# Replacements in a nanobody against an RPN2_C domain-containing protein

The target was an RPN2_C domain-containing protein from Rhabditida, and the sequence used may represent a single domain of it.

Target sequence: MRDCLYQDDAVTGEAAGLAMGLVMVGGMQTEAYQEMVQYVCDTQHDKIQRGLRTGIALLAYGQQEEAEKLIAPLLEHKSNSVLRSTAVCMLAMAYAGSGKADVVRRLLAKVAADPNQDVKRFAVIAIGFVLSKLVYFQ

The binder was a 117-residue nanobody (VHH), starting from: QVQLVESGGGLVQPGGSLRLSCAASRSIFETYPVGWYRQAPGKERESVASHVPPFLNLYADSVKGRFTISRDNAKNTVYLQMNSLKPEDTAVYYCTTDDDDGPELSWGQGTQVTVSS

Predicted complex (target, then binder):
Amino acid sequence: MRDCLYQDDAVTGEAAGLAMGLVMVGGMQTEAYQEMVQYVCDTQHDKIQRGLRTGIALLAYGQQEEAEKLIAPLLEHKSNSVLRSTAVCMLAMAYAGSGKADVVRRLLAKVAADPNQDVKRFAVIAIGFVLSKLVYFQ
Amino acid sequence: QVQLVESGGGLVQPGGSLRLSCAASRSIFETYPVGWYRQAPGKERESVASHVPPFLNLYADSVKGRFTISRDNAKNTVYLQMNSLKPEDTAVYYCTTDDDDGPELSWGQGTQVTVSS
């Protein structure tokens, strides 16, 4: 999977990034995390970036507070919106279905104040993941 | 008020190299991203590079492949190695924390980098 990722081909790289996240879901493996985060920032391909962002987020799946060590340095990064959007996606996965109000408030602050439209978009989606199972349609 | 201290600027020919230093307190060095910014006369300050402890280094597209971040843990110092310098790199360079939740530090005086024939 790593070799496919580093070929820097948009279609193959997107699938490899996502697959690495799925294979390691909830595992929070440090070496894989560090490599994926570096490449999500380095790649020129939007599709690879999309796959990697999702894959990185899946590493944090269900980990809640244990994921905060990885999220905190990225979430409020001043100059790099790719890091902030990745951190938002990690919050979505780490707290998926938890309904934790403090996490929702943090995401709402991103929706209100982040200068980057993609970070705002991901924050709206992340609220949906955190509130999943608690949202009753009726 | 704890500040980050930048140094190492100078005058250099196009294609030359310089290494900038950003000295920090241990707590800042270990905790917060450290960003390099630059401001040319009459322009807005722009991000050039960022170090996210302990491993991640990020670069603006305009400097990728030419600038490299390194660190010295014993000296609590982040370095910016600038190679293949161009006249467009002429600016005052600053370092500060690159985190919106970190301590709000005053900008230092900066260090002048001039790339000229």

All structures and outcomes here are computed predictions, and none was checked by experiment. Residues are numbered sequentially along each chain, not by an antibody scheme.

The site on the target combined a helical surface, including Tyr33, Gln34, Val37, Gln38, Cys41, Pro73, Glu76 and Leu83, with a loop carrying His77, Lys78 and Ser79. In the starting model, the nanobody's second binding loop, CDR2, laid Val52, Phe55, Leu56 and Leu58 against the helices. Its Pro33 and Ser50 met target His77, while three CDR3 aspartates, Asp98, Asp100 and Asp101, lay along target Glu76 to Ser79. Each trial was built on and compared with the current lead, initially this starting design.

## CDR2 on the helices, and neighbouring loop contacts

Trial 1 evaluated binder phenylalanine 55 to glutamine together with leucine 58 to asparagine. This variant was predicted to bind more weakly than the current lead and was set aside. Phe55 had rested on target Tyr33 and Gln34, and Leu58 on target Cys41 and Leu83. The variant could not be placed reliably, so its contacts were unknown. Amides are costly to bury without hydrogen-bond partners, which may explain the result, but the two replacements could not be judged separately.

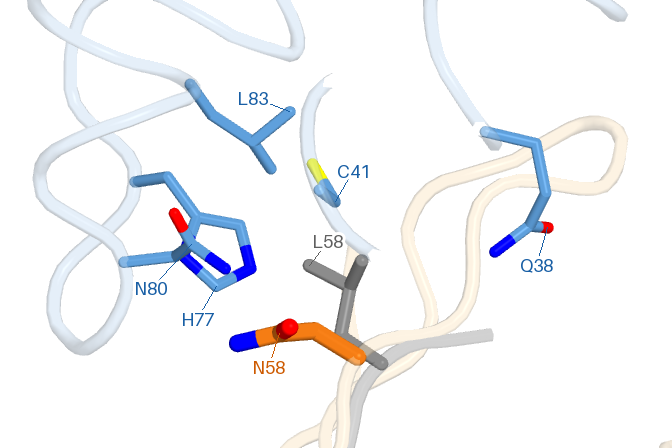
Leucine 58 to asparagine overlaid on the earlier pose, with the old side chain gray, the new one orange, and target residues including Gln38, Cys41 and Leu83 blue. Here and below, any dashes link polar atoms that lie close in one sampled model; the description keeps to bonds found in a majority of the models.

When trial 2 introduced binder phenylalanine 55 to proline, leucine 58 to valine and aspartate 98 to alanine, the predicted verdict was impaired binding. The current lead stayed. Asp98 had touched target His77 and hydrogen-bonded to target Lys78 and Ser79. Alanine has no side-chain group for such bonds, and proline and valine offer less packing surface than the residues they replaced. No dependable pose emerged, and any of these losses could have contributed.

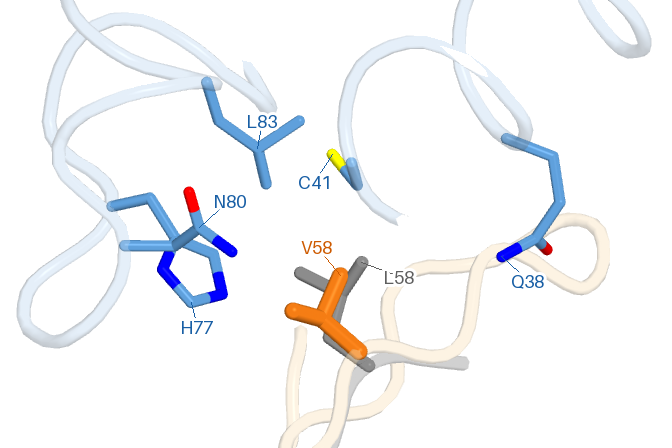
Leucine 58 to valine overlaid on the earlier pose, near target Gln38, Cys41 and Leu83.

In trial 3, the modelled interface after binder leucine 56 to serine was plausibly less stable, and leucine was retained. Leu56 had sat among target Val37, Gln38 and Leu83, a largely nonpolar patch. The position of the serine variant was uncertain, but this single replacement suggested that a short, polar side chain could not cover the patch as leucine had.

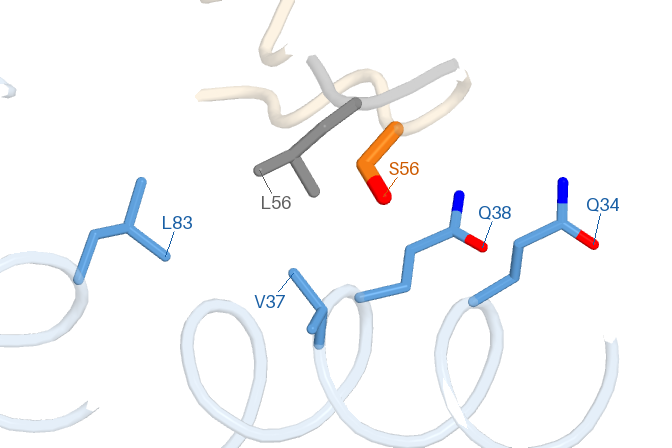
Leucine 56 to serine, with target Gln34, Val37, Gln38 and Leu83.

For trial 4, binder leucine 58 to tyrosine with aspartate 98 to asparagine, the computed interface was likely worse than that of the current lead. Neither replacement was kept. Tyrosine brought a large, rigid ring to the position that had fitted against target Cys41 and Leu83. Asparagine preserved the size of Asp98 but removed its negative charge near target Lys78. Crowding and altered polar contacts were both possible causes, with no trustworthy pose to distinguish them.

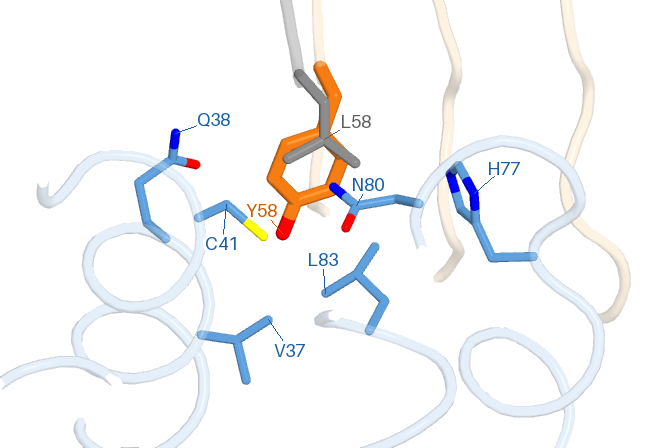
Leucine 58 to tyrosine, with target Val37, Gln38, Cys41 and Leu83.

Trial 5, binder valine 52 to tyrosine, weakened the predicted affinity for the target and was not carried forward. The compact Val52 had leaned on the ring of target Pro73. The variant found no convincing placement, perhaps because tyrosine was too long for that space and held the rest of CDR2 away from the helices.

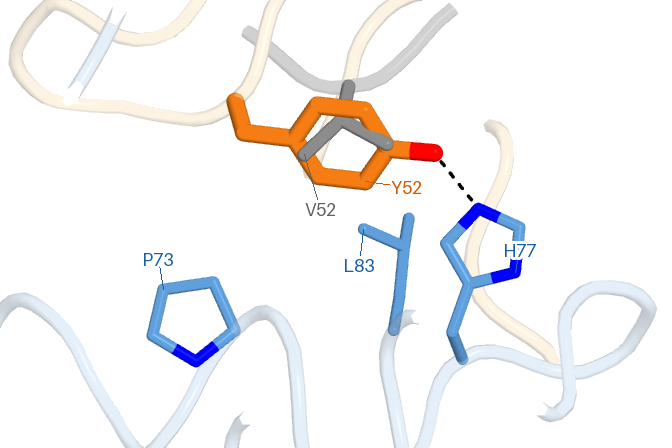
Valine 52 to tyrosine, with target Pro73, His77 and Leu83.

Trial 6 evaluated binder serine 50 to asparagine, leucine 58 to tyrosine and aspartate 100 to glycine. This variant was expected to bind more weakly than the current lead, which remained in place. Ser50 had hydrogen-bonded to target His77. Asp100 had lain against target Lys78 and shared a backbone hydrogen bond with target Glu76, despite their like charges. Glycine removed that charge but probably loosened the loop, and the variant's pose was unresolved. Tyrosine at 58 had now appeared in two poorer variants, though never alone.

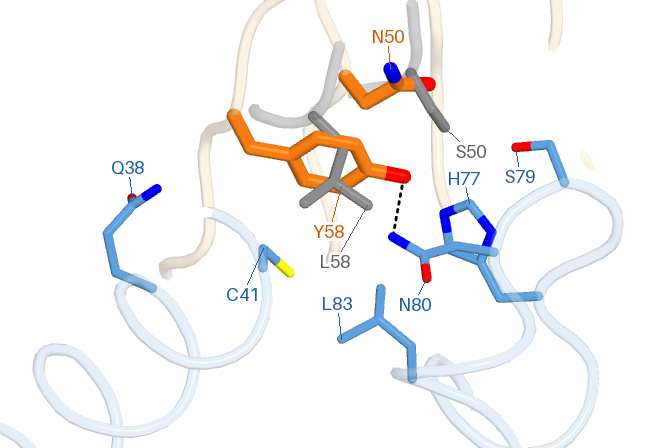
Leucine 58 to tyrosine and serine 50 to asparagine, with target Cys41, His77, Ser79 and Leu83.

When trial 7 introduced binder phenylalanine 55 to proline by itself, binding was predicted to suffer, so phenylalanine stayed. One replacement from trial 2 was therefore enough to do harm. Proline removed the aromatic ring that had met target Tyr33 and Gln34, and it also restricts the backbone. Without a reliable pose, lost packing could not be told apart from a distorted CDR2 turn.

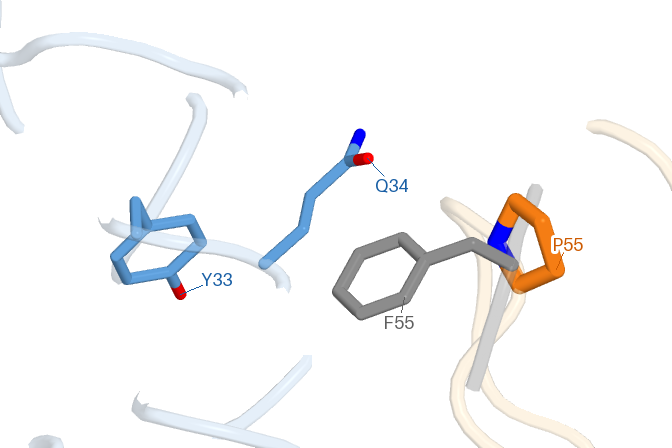
Phenylalanine 55 to proline overlaid on the earlier pose, with target Tyr33 and Gln34.

## CDR3 beside target Glu76 and Lys78

In trial 8, the modelled interface after binder aspartate 98 to glutamine and aspartate 101 to lysine was plausibly more stable, and this variant became the current lead. Asp101 had pressed against target Glu76, bringing two negative charges together. Lys101 made no persistent target contact, so any benefit from it probably came from relieving repulsion and not from a new salt bridge. Gln98 gave up the bonds to target Ser79, hydrogen-bonded to the backbone of target Glu76 and Lys78, and lay against His77 and Lys78.

The whole nanobody also shifted. Its Pro54 and Phe55 reached target Leu70, and its Leu56 reached target Tyr33. In exchange, binder Ser50, Phe55 and Leu56 lost their respective contacts with target His77, Gln34 and Leu83. This trial alone could not assign the gain to either replacement.

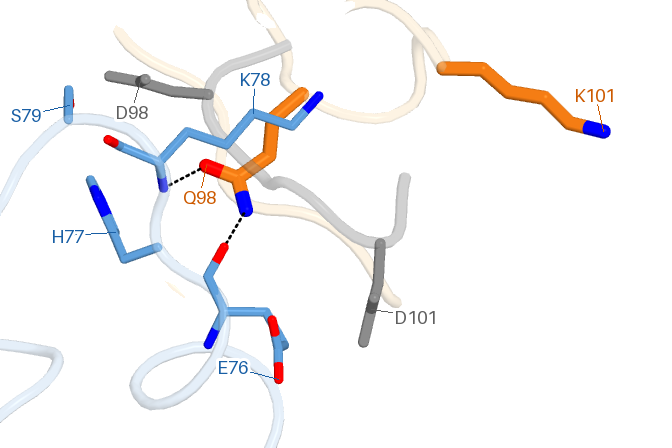
Aspartate 98 to glutamine and aspartate 101 to lysine, with target Glu76, His77, Lys78 and Ser79.

For trial 9, binder glutamine 98 back to aspartate, the computed interface was likely better than that of the current lead, and the replacement was adopted. Where Gln98 had spread its contacts over target Glu76 to Lys78, Asp98 concentrated on Lys78. It packed against that residue, bonded to it through its own backbone, and also bonded to the lysine's backbone. Binder Pro33 gained contact with target Pro73. A short acidic side chain plausibly suited the positive lysine better. The current lead now differed from the start only by Lys101, which isolated that replacement as beneficial.

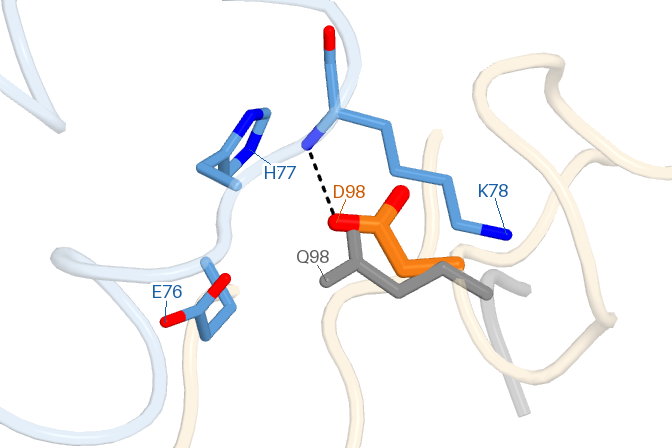
Glutamine 98 to aspartate, with target Glu76, His77 and Lys78.

## Backbone bonds to target Gln34 and Lys78

Trial 10 combined binder asparagine 57 to valine, glycine 102 to threonine and glutamate 104 to glycine, and left the predicted affinity about as it was. The current lead was unchanged. Before and after, position 57 hydrogen-bonded to target Gln34, and positions 102 and 104 to target Lys78. These bonds used the binder's backbone, which probably explained why such different side chains were tolerated. Binder Pro33 lost contact with target Pro73, and binder Val52 with target Leu74, at no evident net cost.

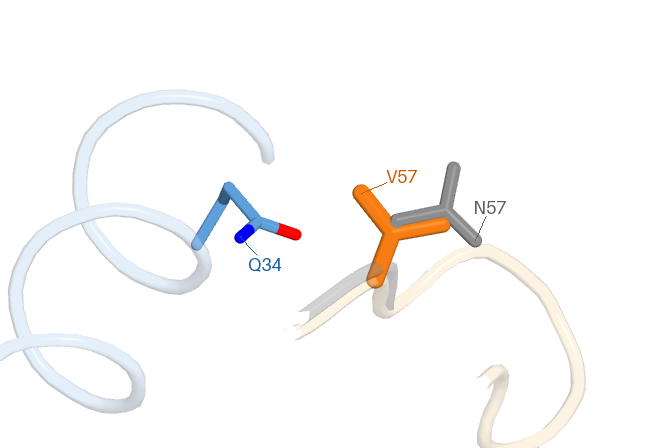
Asparagine 57 to valine, with target Gln34.

## The CDR2 packing surface

Trial 11 evaluated binder leucine 58 to phenylalanine. This variant was predicted to bind far more weakly than the current lead and was dropped. In the shifted pose, Leu58 rested on target Val37 and Gln38. Phe58 kept both and added target Leu83, while binder Tyr32 reached target Glu76. However, target Gln38 lost its hydrogen bond with the backbone of binder Tyr59 and its packing with binder Lys64. Binder Asp61 also moved away from the like-charged target Asp42. The larger ring may have levered this neighbouring stretch off the helix, at a cost exceeding the added packing and reduced repulsion.

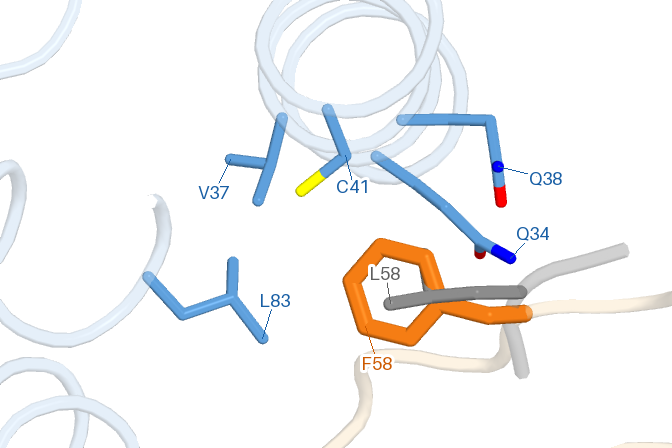
Leucine 58 to phenylalanine, with target Val37, Gln38 and Leu83.

When trial 12 introduced binder phenylalanine 55 to proline into the current lead, the prediction was a large impairment of binding, and the variant was rejected. Phe55 by then nestled among target Thr30, Tyr33 and Leu70, and the proline variant had no credible placement. Proline had thus fared poorly against both poses, consistent with a need for the ring, for the original loop shape, or for both.

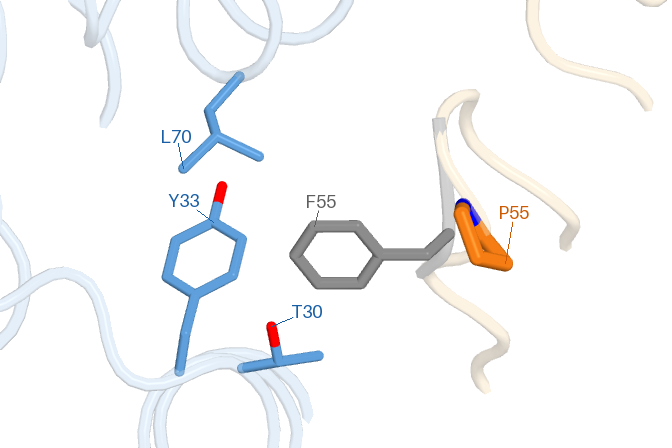
Phenylalanine 55 to proline overlaid on the earlier pose, with target Thr30, Tyr33 and Leu70.

In trial 13, the modelled interface after binder phenylalanine 29 to serine, valine 52 to isoleucine and asparagine 57 to valine was plausibly more stable. All three replacements entered the current lead. Position 29, in CDR1, had no lasting target contact in either form, and Val57 kept the backbone bond to target Gln34. Ile52 retained valine's contacts with target Pro73 and Leu74 and extended to His77. One extra carbon filling a small gap was the most visible explanation, although no variant isolated it.

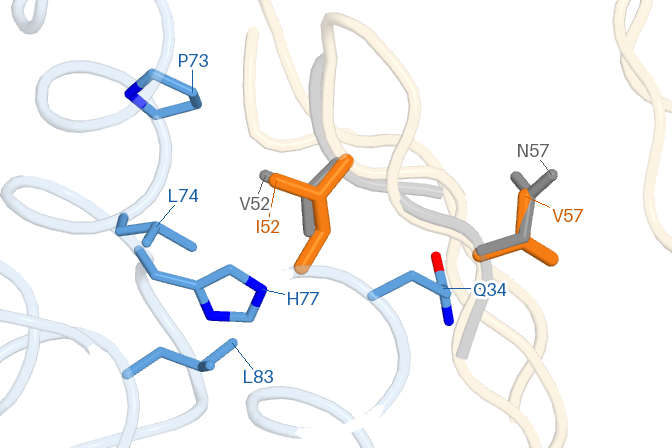
Valine 52 to isoleucine and asparagine 57 to valine, with target Gln34, Pro73, Leu74 and His77.

For trial 14, binder leucine 58 to arginine, the computed interface was likely far worse than that of the current lead, so leucine remained. The variant could not be positioned with confidence. A long, charged side chain was presumably hard to accommodate where leucine had covered target Val37 and Gln38, even with the acidic Asp42 further along the helix. Together with the phenylalanine result, this suggested that both shape and nonpolar character mattered here.

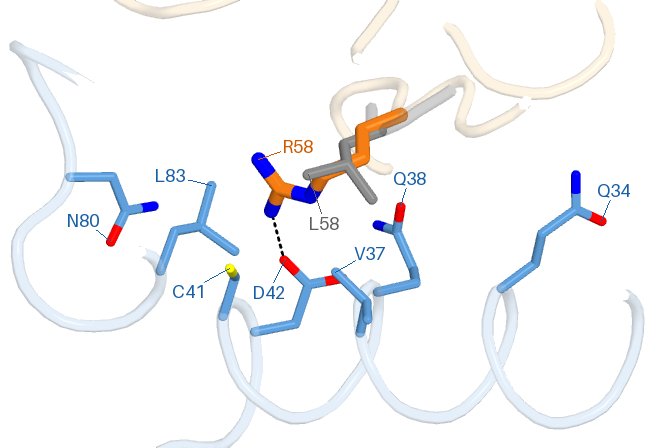
Leucine 58 to arginine, with target Val37, Gln38, Asp42 and Leu83.

Trial 15, binder leucine 56 to methionine with aspartate 98 to threonine, greatly weakened the predicted affinity, and neither replacement was kept. Leu56 had fitted against target Tyr33, Gln34 and Val37, while Asp98 had held target Lys78. Methionine is nonpolar but more flexible than leucine, and threonine lacks aspartate's charge. With no reliable pose, the contacts could not show which change mattered more.

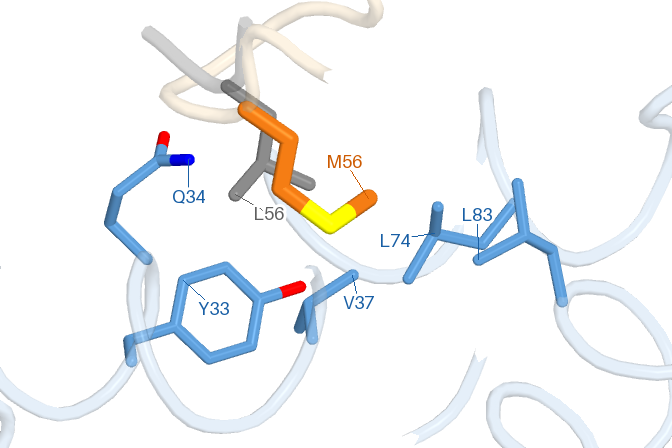
Leucine 56 to methionine overlaid on the earlier pose, with target Tyr33, Gln34 and Val37.

## The whole interface

The best design overall came from trial 13, carrying Ser29, Ile52, Val57 and Lys101. It was predicted to be far better than the start, with moderate confidence in the modelled interface.

Final sequence: QVQLVESGGGLVQPGGSLRLSCAASRSISETYPVGWYRQAPGKERESVASHIPPFLVLYADSVKGRFTISRDNAKNTVYLQMNSLKPEDTAVYYCTTDDDKGPELSWGQGTQVTVSS

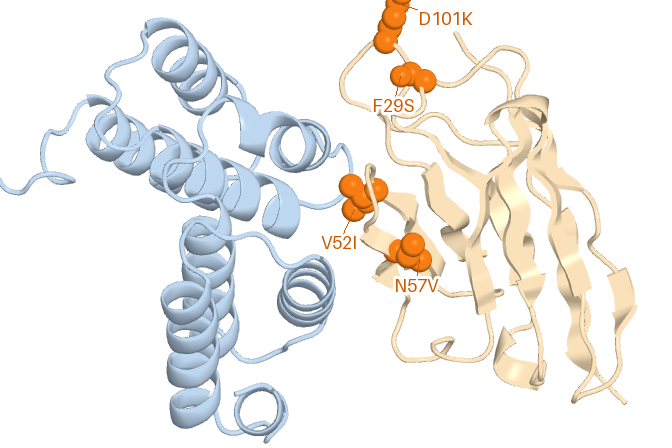
The final complex, with the target pale blue, the binder pale orange and the side chains that differ from the start as orange spheres.

Against the target's helices, the predictions favored a closely fitted, nonpolar CDR2. That meant phenylalanine at binder position 55, leucines at 56 and 58, and a modest branched side chain such as isoleucine at 52. Backbone hydrogen bonds from binder positions 57 and 59 to target Gln34 and Gln38 supported this surface. In the final model the framework also contributed, with binder Tyr37 bonding to target Ser79 and binder Lys64 forming a salt bridge with target Asp42.

At the target's loop, the predictions favored aspartate at binder position 98 and a CDR3 backbone that gathered around target Lys78 through positions 98, 100, 102 and 104. Side chains appeared more negotiable at 57, 102 and 104. At 101 they preferred lysine to aspartate, probably to keep negative charge away from target Glu76. The replacements they most clearly argued against were tyrosine at 52, proline at 55, serine at 56, and phenylalanine or arginine at 58.